# Side-chain replacements in a minibinder against a bacterial thioesterase family protein

A tryptophan stands out on the strands of this target, a bacterial thioesterase family protein, offering a broad ring for a binder to rest against. The binder here is a helical minibinder of 83 residues. All structures and outcomes below are computed, with each verdict on binding drawn from a predicted interface and none from measurement.

Target sequence: MFSTSISPRFCDTDALGHINNTVLPVWFLEGREDILRIFNPSLKTEDVSLVLAKIEIEYLGEIFFGREVEIRTFVLRIGTSSILVGQEAWQDQQLRSTATATMVNFDKHTRKSIPIPAEIRKRLAPYLLEAEG

Starting binder: SSQEQAEKIIAAYRKLARVGLKPDNFQRFRRILRKAQQKGISSEDFLKIAEKAQEEAKGIDEKDEDKKSEKVLDILERLVDAQ

Predicted complex (target, then binder):
């Protein structure tokens, strides 16, 4: 799994001291950066890029200012041209939010999805949730 | 530790994947985990419950892979609810 530590900001709190759920998509994006770098190590824009086609987020509990949040990121499935990514937000050893993200290997020139290269599949394989650790 | 907790939850997921839990049900599995946490179930005990669910799931008579995945989670949820 990939692990990303987030320090919640005071400016993201609501009037009750809870972190506004609108920040979760951004934190989950930050948690996917390691996957983006597997596809594009420099993160420079090229003719081919891994694009987010869909994200589904569930909010299961409150997140509080003043304590670290861990974003856990897993590869759930490697398709021909897409990957399914699972993500979790943890605080105080408790699961606070979950997400699934569909990312597509996309050629901007042809405007079509393209197969994930075998070398990238090999680099992703250790992070498959089903894989032996 | 956070690492030990993650390892238990990953192990629980993997045991159920061996008997038909599909990745498309990642979010439902996590909802059941959250329910277990709210009931005070440790990650160690959650793994034991998943092992019991895995054993019961061997008896599922279902050819549709999506329906089988849901039935695996129905067993897990019932066992969590029974704690």
């Amino acid at each position: 799994m990939f692990s990303t530590s987030i320090s919640p900001r005071f400016c993201d709190t609501d009037a009750l001291g809870h972190i506004n759920n609108t920040v979760l998509p951004v934190w989950f994006l930050e948690g996917r950066e390691d996957i983006l770098r597997i596809f594009n190590p420099s993160l420079k824009t090229e003719d081919v890029s891994l694009v987010l086609a869909k994200i589904e987020i569930e909010y299961l509990g409150e997140i509080f200012f003043g304590r670290e949040v861990e974003i856990r990121t897993f590869v759930l499935r490697i398709g021909t041209s897409s990957i399914l990514v699972g993500q979790e937000a943890w605080q105080d050893q408790q699961l606070r939010s979950t997400a699934t993200a569909t990312m597509v290997n996309f050629d901007k020139h042809t405007r079509k999805s393209i197969p994930i290269p075998a070398e990238i599949r090999k680099r992703l394989a250790p992070y498959l949730l089903e894989a032996e650790g | 530790s956070s690492q030990e907790q993650a390892e238990k939850i990953i192990a629980a997921y993997r045991k159920l994947a061996r008997v038909g839990l599909k990745p498309d049900n990642f979010q439902r599995f996590r909802r059941i985990l959250r329910k277990a946490q709210q009931k005070g179930i440790s990650s160690e005990d959650f793994l034991k419950i998943a092992e019991k669910a895995q054993e019961e799931a061997k008896g599922i008579d279902e050819k549709d892979e999506d329906k089988k995945s849901e039935k695996v989670l129905d067993i897990l949820e019932r066992l969590v609810d029974a704690q």

The tryptophan is target W90, and binder Q5, I9, L33 and Q37 gather around it. Binder helix 1 runs from target E70 and R72 to the tail around L129. Helix 2 lies across the strands, with binder F26 between target F74, L76 and their neighbours. Each trial is compared with the current lead, which at first is the starting binder.

## Trial 1: R14V and Q37G

Replacing both R14 and Q37, with valine and glycine respectively, is expected to reduce affinity sharply. In the lead, R14 hydrogen-bonds to the backbone of target L129 and A131, while Q37 rests on target W90 and bonds to the backbone of Q93 and L95. Neither new residue can make those side-chain bonds, and glycine may also loosen the helix. The variant cannot be placed reliably, so the cost of each replacement is unknown.

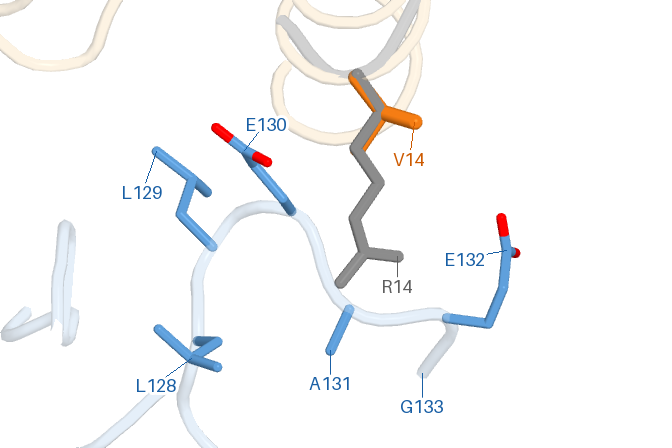
R14V laid onto the earlier design's pose near target L128 to G133, with the old side chain gray, the new one orange and target residues blue. These views use one predicted model apiece and draw its polar contacts as dashes; the text goes by what most predictions agree on, which may be fewer bonds.

## Trial 2: I10L and Q37Y

I10L with Q37Y ranks far worse. Binder I10 normally sits against target F74 and L129. Leucine keeps the hydrophobic character but branches differently, while tyrosine puts a bulky ring where the Q37 amide meets the target backbone. Either could spoil the fit, but the prediction gives no dependable arrangement to inspect.

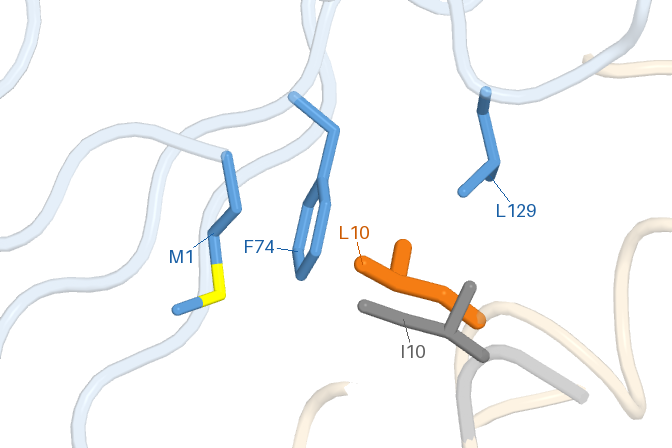
I10L beside target M1, F74 and L129.

## Trial 3: S2Y and Q5H

The pair S2Y and Q5H brings a large predicted loss. Binder S2 hydrogen-bonds to target E70 and R72, and binder Q5 bonds to R72 and the Q93 backbone while touching W90. With both replaced, the binder's position becomes uncertain. Rigid rings may be hard to accommodate in this polar corner.

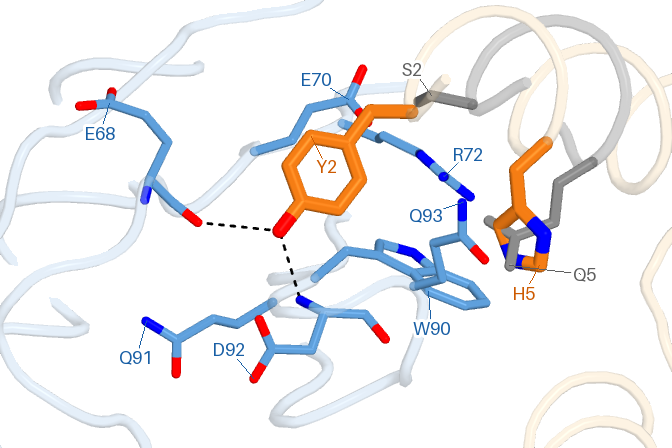
S2Y and Q5H near target E70, R72, W90 and Q93.

## Trial 4: R34Y

R34Y is expected to enhance affinity greatly, and the variant becomes the current lead. The arginine touches target L60 and hydrogen-bonds to Q94 and the L95 backbone, but it also holds a positive charge near target R96. Tyrosine stays against L60 and bonds to that residue's backbone. Elsewhere, the backbone of binder S2 gains a hydrogen bond to target R72.

The likely explanation is that tyrosine relieves charge repulsion while giving the leucine a flat surface to lie against. A residue can make hydrogen bonds and still be a poor match for its surroundings.

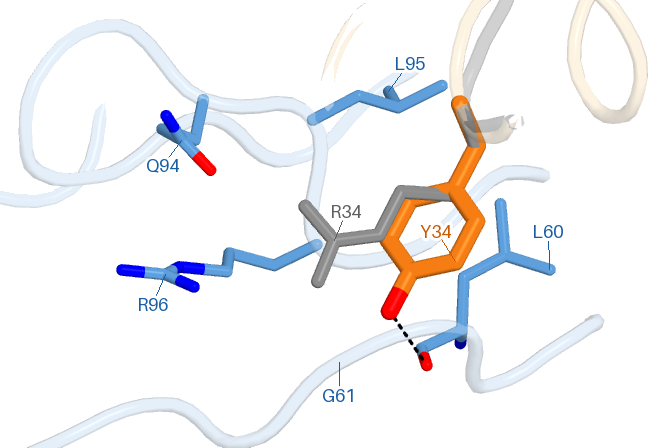
R34Y among target L60, G61, Q94, L95 and R96.

## Trial 5: I41L

I41L leaves the ranking about level and is not kept. Neither side chain at this binder loop position has a lasting contact with the target. Binder R18 gains a salt bridge to target E132, and binder Q37 a bond to the Q93 backbone, but these distant shifts bring no clear benefit.

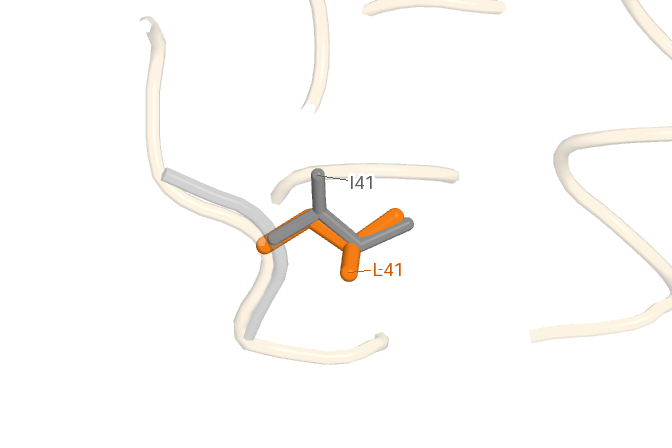
I41L, with no target residue near enough to draw.

## Trial 6: Y13M and D24E

With Y13M and D24E, the modelled interface deteriorates badly. Binder Y13 covers target L129 and E130, whereas methionine reaches only L129. Binder D24 forms a salt bridge with target R77, which glutamate fails to hold in this variant. Binder P23 also moves from target L76 to L84 and T100, suggesting that the loop has shifted. Either replacement could be responsible.

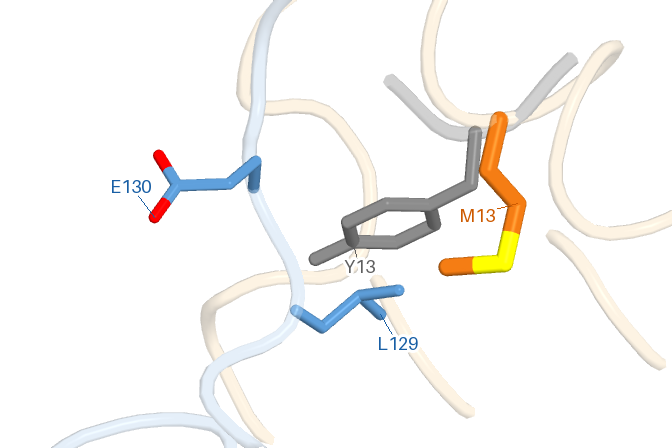
Y13M next to target L129 and E130.

## Trial 7: D24W

On its own, D24W ranks worse. The salt bridge to target R77 disappears and the tryptophan finds no stable partner, although binder R14 picks up contact with target L129. The probable cost is the lost charge pair, which a large hydrophobic ring cannot replace.

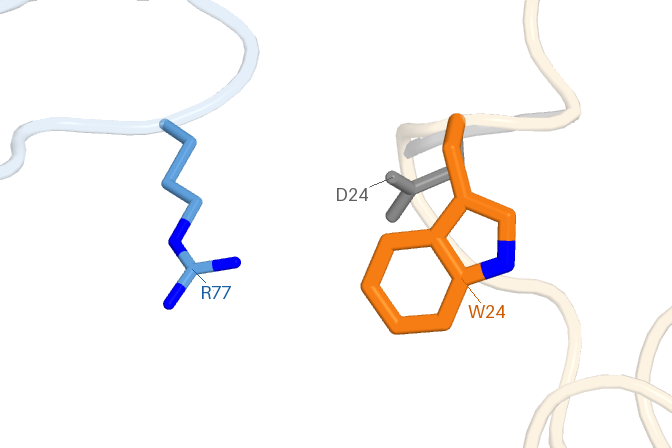
D24W near target R77.

## Trial 8: Y34I and Q38H

A large predicted loss follows Y34I with Q38H. Isoleucine touches target L60 and L95 but lacks both the tyrosine's ring and its bond to the L60 backbone. Binder position 38 has no consistent target contact as either residue. That makes Y34I the likelier cause and hints that hydrophobicity alone is insufficient here, though Q38H cannot be excluded.

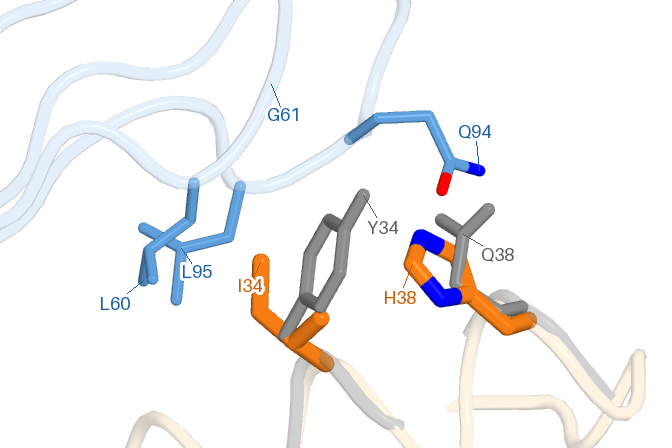
Y34I and Q38H with target L60, G61, Q94 and L95.

## Trial 9: Y13R and R14I

Combining Y13R and R14I ranks far worse. Arginine at 13 gives up the tyrosine's contact with target L129 and E130. Isoleucine at 14 loses the bonds to the L129 and A131 backbone and only grazes target E132.

The changes spread along helix 1: binder S2 loses hydrogen bonds to target E70 and R72, and binder Q5 loses its bond to R72. Holding the target's tail may therefore help position the whole helix.

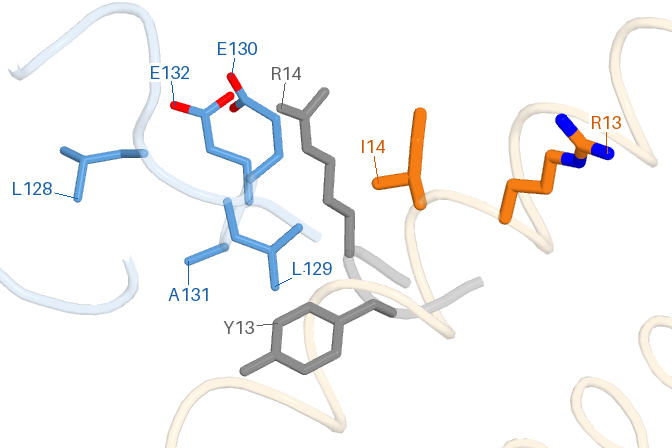
Y13R and R14I along target L128 to E132.

## Trial 10: A6Y and R14W

A6Y plus R14W is expected to reduce affinity severely. Binder A6 fits close to target M1 and R72, where a tyrosine may be too large. Tryptophan at 14 is unlikely to reproduce the way arginine reaches backbone oxygens along the tail. Both ideas rest on the lead's contacts, since the variant has no trustworthy placement.

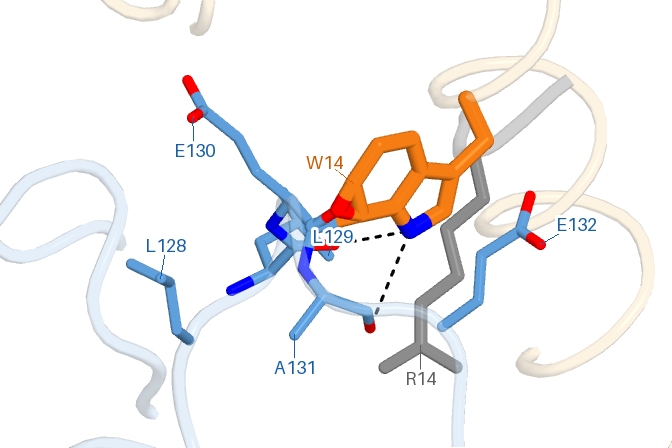
R14W beside target L128 to E132.

## Trial 11: R30N and E70D

The modelled interface improves with R30N and E70D, and both are carried into the current lead. Binder R30 forms a salt bridge with target E88 and lies against E88, L95 and T98. Asparagine keeps those neighbours and exchanges the salt bridge for hydrogen bonds to E88 and T98. Binder Q27 gains bonds to the backbone of target T98 and A99, and binder R18 pairs with target E132.

A shorter polar side chain may let helix 2 settle more snugly on the strands. Binder E70, distinct from target E70, lies in helix 4 and has no regular target contact before or after. The contacts point to R30N, but its effect is not isolated.

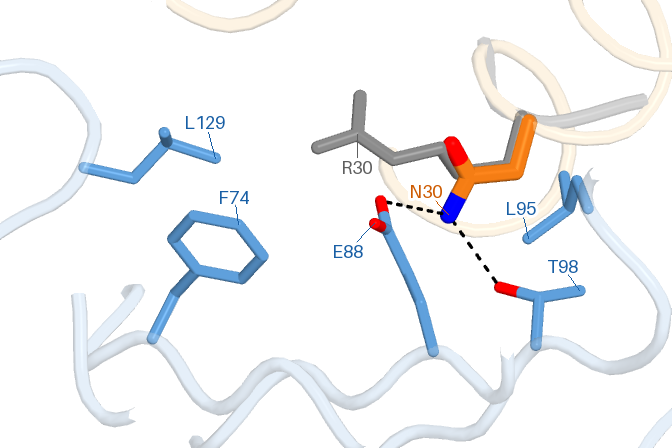
R30N among target F74, E88, L95, T98 and L129.

## Trial 12: F26L

F26L gives a predicted loss. The phenylalanine spans target F74, L76, G86, Q87, E88, T100 and L129, and leucine retains only L76. Binder Q27 also loses its bond to the T98 backbone. Because target G86 has no side chain, it probably leaves a hollow that a ring fills better than leucine does.

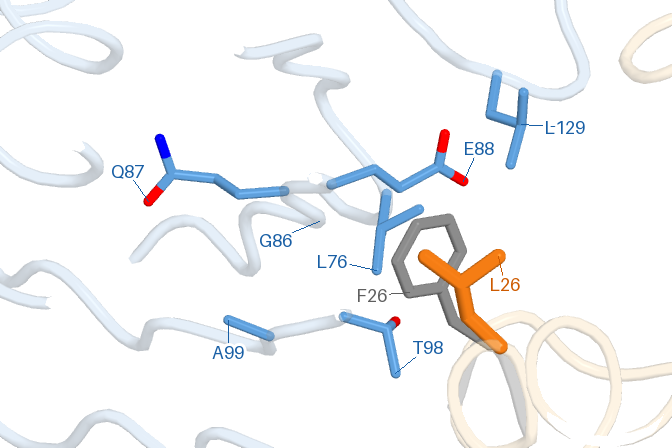
F26L near target L76, G86, Q87, E88 and L129.

## Trial 13: Q27A

Predicted affinity is essentially unchanged by Q27A, so the lead stays. The glutamine hydrogen-bonds to the backbone of target E56, T98 and A99 and to the T98 side chain, while alanine merely brushes E58 and T98. The contacts do not explain why losing so much costs so little. Possibly those bonds only repay the cost of taking the amide out of water.

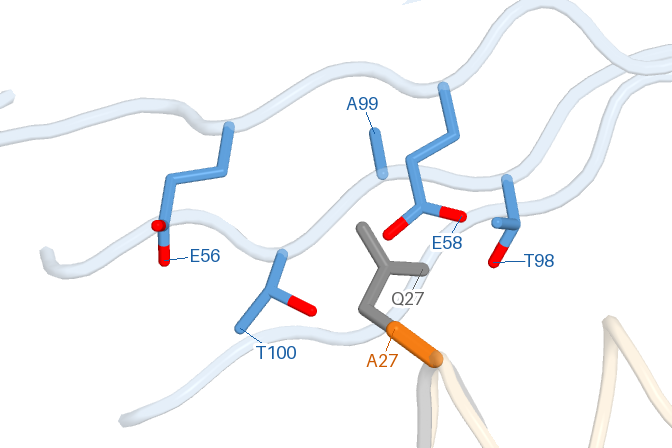
Q27A facing target E56, E58, T98, A99 and T100.

## Trial 14: Y13L and N30M

Together, Y13L and N30M rank worse. Leucine keeps contact with target L129 but not E130. Methionine lies against target E88, L95 and T98 without the asparagine's hydrogen bonds. Binder R14 also slips off target E130, and binder F26 off Q87 and L129. Reduced coverage of the tail and lost polar bonding are both plausible causes.

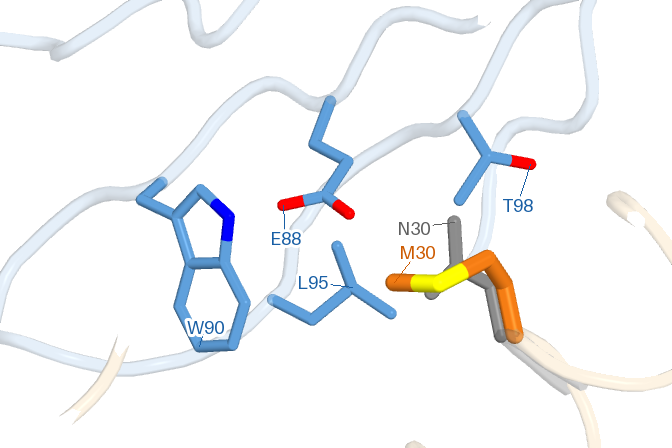
N30M with target E88, W90, L95 and T98.

## Trial 15: I10Q

I10Q ranks on a par with the lead and is not adopted. Glutamine still rests on target F74 and L129, although it no longer reaches M1, and binder F26 loses touch with target Q87. Its methylene groups may supply enough nonpolar surface to stand in for isoleucine.

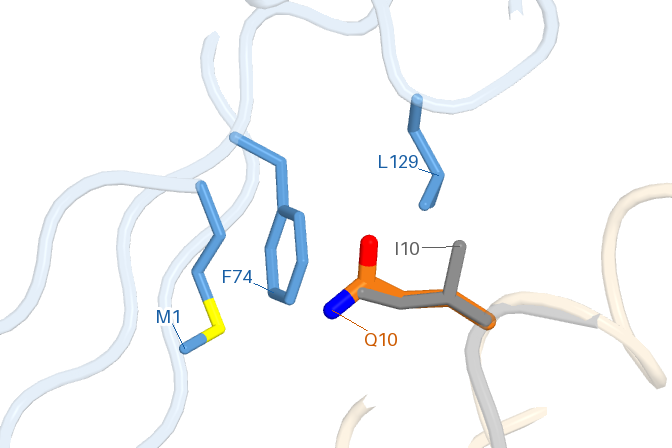
I10Q beside target M1, F74 and L129.

## Trial 16: D24E and Y34F

The modelled interface holds steady with D24E and Y34F, and neither is kept. This time glutamate preserves the salt bridge to target R77, so its loss in trial 6 is not an inevitable result of the longer side chain.

Phenylalanine cannot bond to the backbone of target L60, but it lies against L60, G61 and L95. Read alongside trials 4 and 8, this suggests that the uncharged ring at binder position 34 matters more than the hydroxyl.

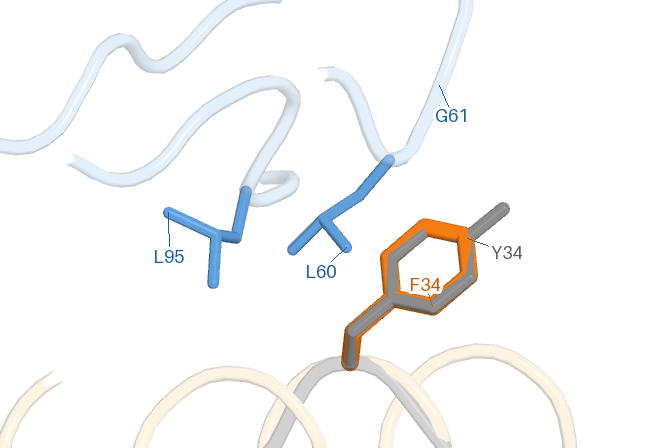
Y34F against target L60, G61 and L95.

## Trial 17: Q27L

Q27L produces neither a clear predicted gain nor a loss, and glutamine remains. Leucine keeps the contact with target E58, T98, A99 and T100 but drops the hydrogen bonds. As with alanine, the inference is that those bonds add little net benefit.

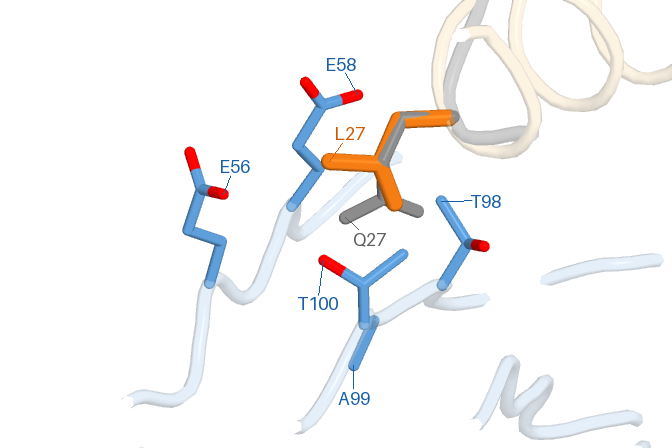
Q27L facing target E56, E58, T98, A99 and T100.

## Trial 18: S1T

S1T ranks about the same and is set aside. Serine and threonine alike only skim target Q93, as might be expected at a loose chain end. Binder A6 gains contact with target R72, while binder R18 loses its salt bridge to target E132.

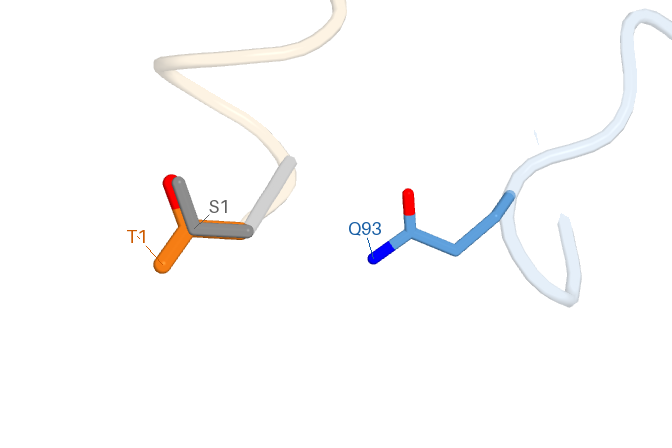
S1T near target Q93.

## Trial 19: Q5T

Q5T is expected to leave affinity much as it is, and the lead stands. Threonine keeps the contact with target W90 but loses the glutamine's bonds to R72 and the Q93 backbone. Binder Q37 loses its Q93 bond as well. Covering W90 may be the more useful job at position 5.

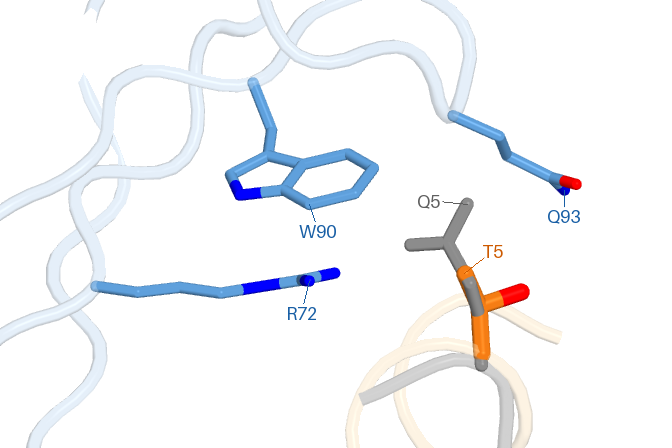
Q5T with target R72, W90 and Q93.

## The best-ranked design: R30N, R34Y and E70D

The design from trial 11 is the best of the series. It ranks far better than the start, and its interface is predicted with confidence.

Final binder: SSQEQAEKIIAAYRKLARVGLKPDNFQRFNRILYKAQQKGISSEDFLKIAEKAQEEAKGIDEKDEDKKSDKVLDILERLVDAQ

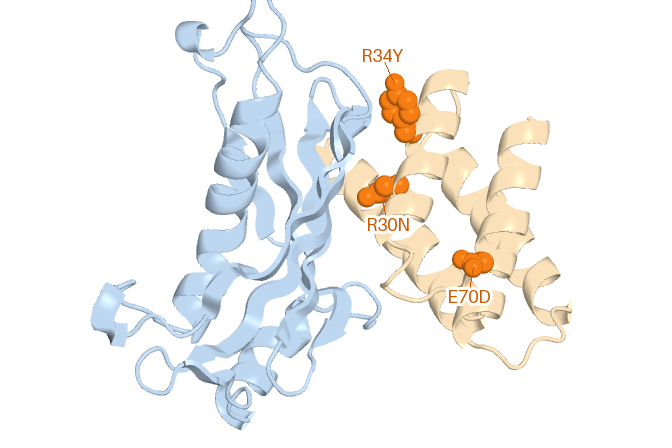
The whole final complex, with the target pale blue, the binder pale orange and the side chains from R30N, R34Y and E70D as orange spheres.

## What this target wants from a binder

The predictions favor aromatic rings on helix 2. Binder position 26 does better with phenylalanine than leucine over target G86 and L76. Position 34 suits tyrosine or phenylalanine against target L60. An acidic residue at binder position 24 is favored opposite target R77.

Paired replacements give less certain support to asparagine at binder position 30, facing target E88 and T98. The same holds for binder Y13 and R14 along the target's tail, and for binder Q37 beside target W90. There is more freedom at binder position 27, which accepts alanine or leucine, while position 10 tolerates glutamine and position 5 threonine.

The predictions argue against a positive charge near target R96, against trading the rings at binder positions 26 and 34 for smaller aliphatic side chains, and against removing the acid that meets R77. Bulky rings at the start of helix 1 and replacements of R14 or Q37 are also best avoided, though these are seen only in combination with other changes.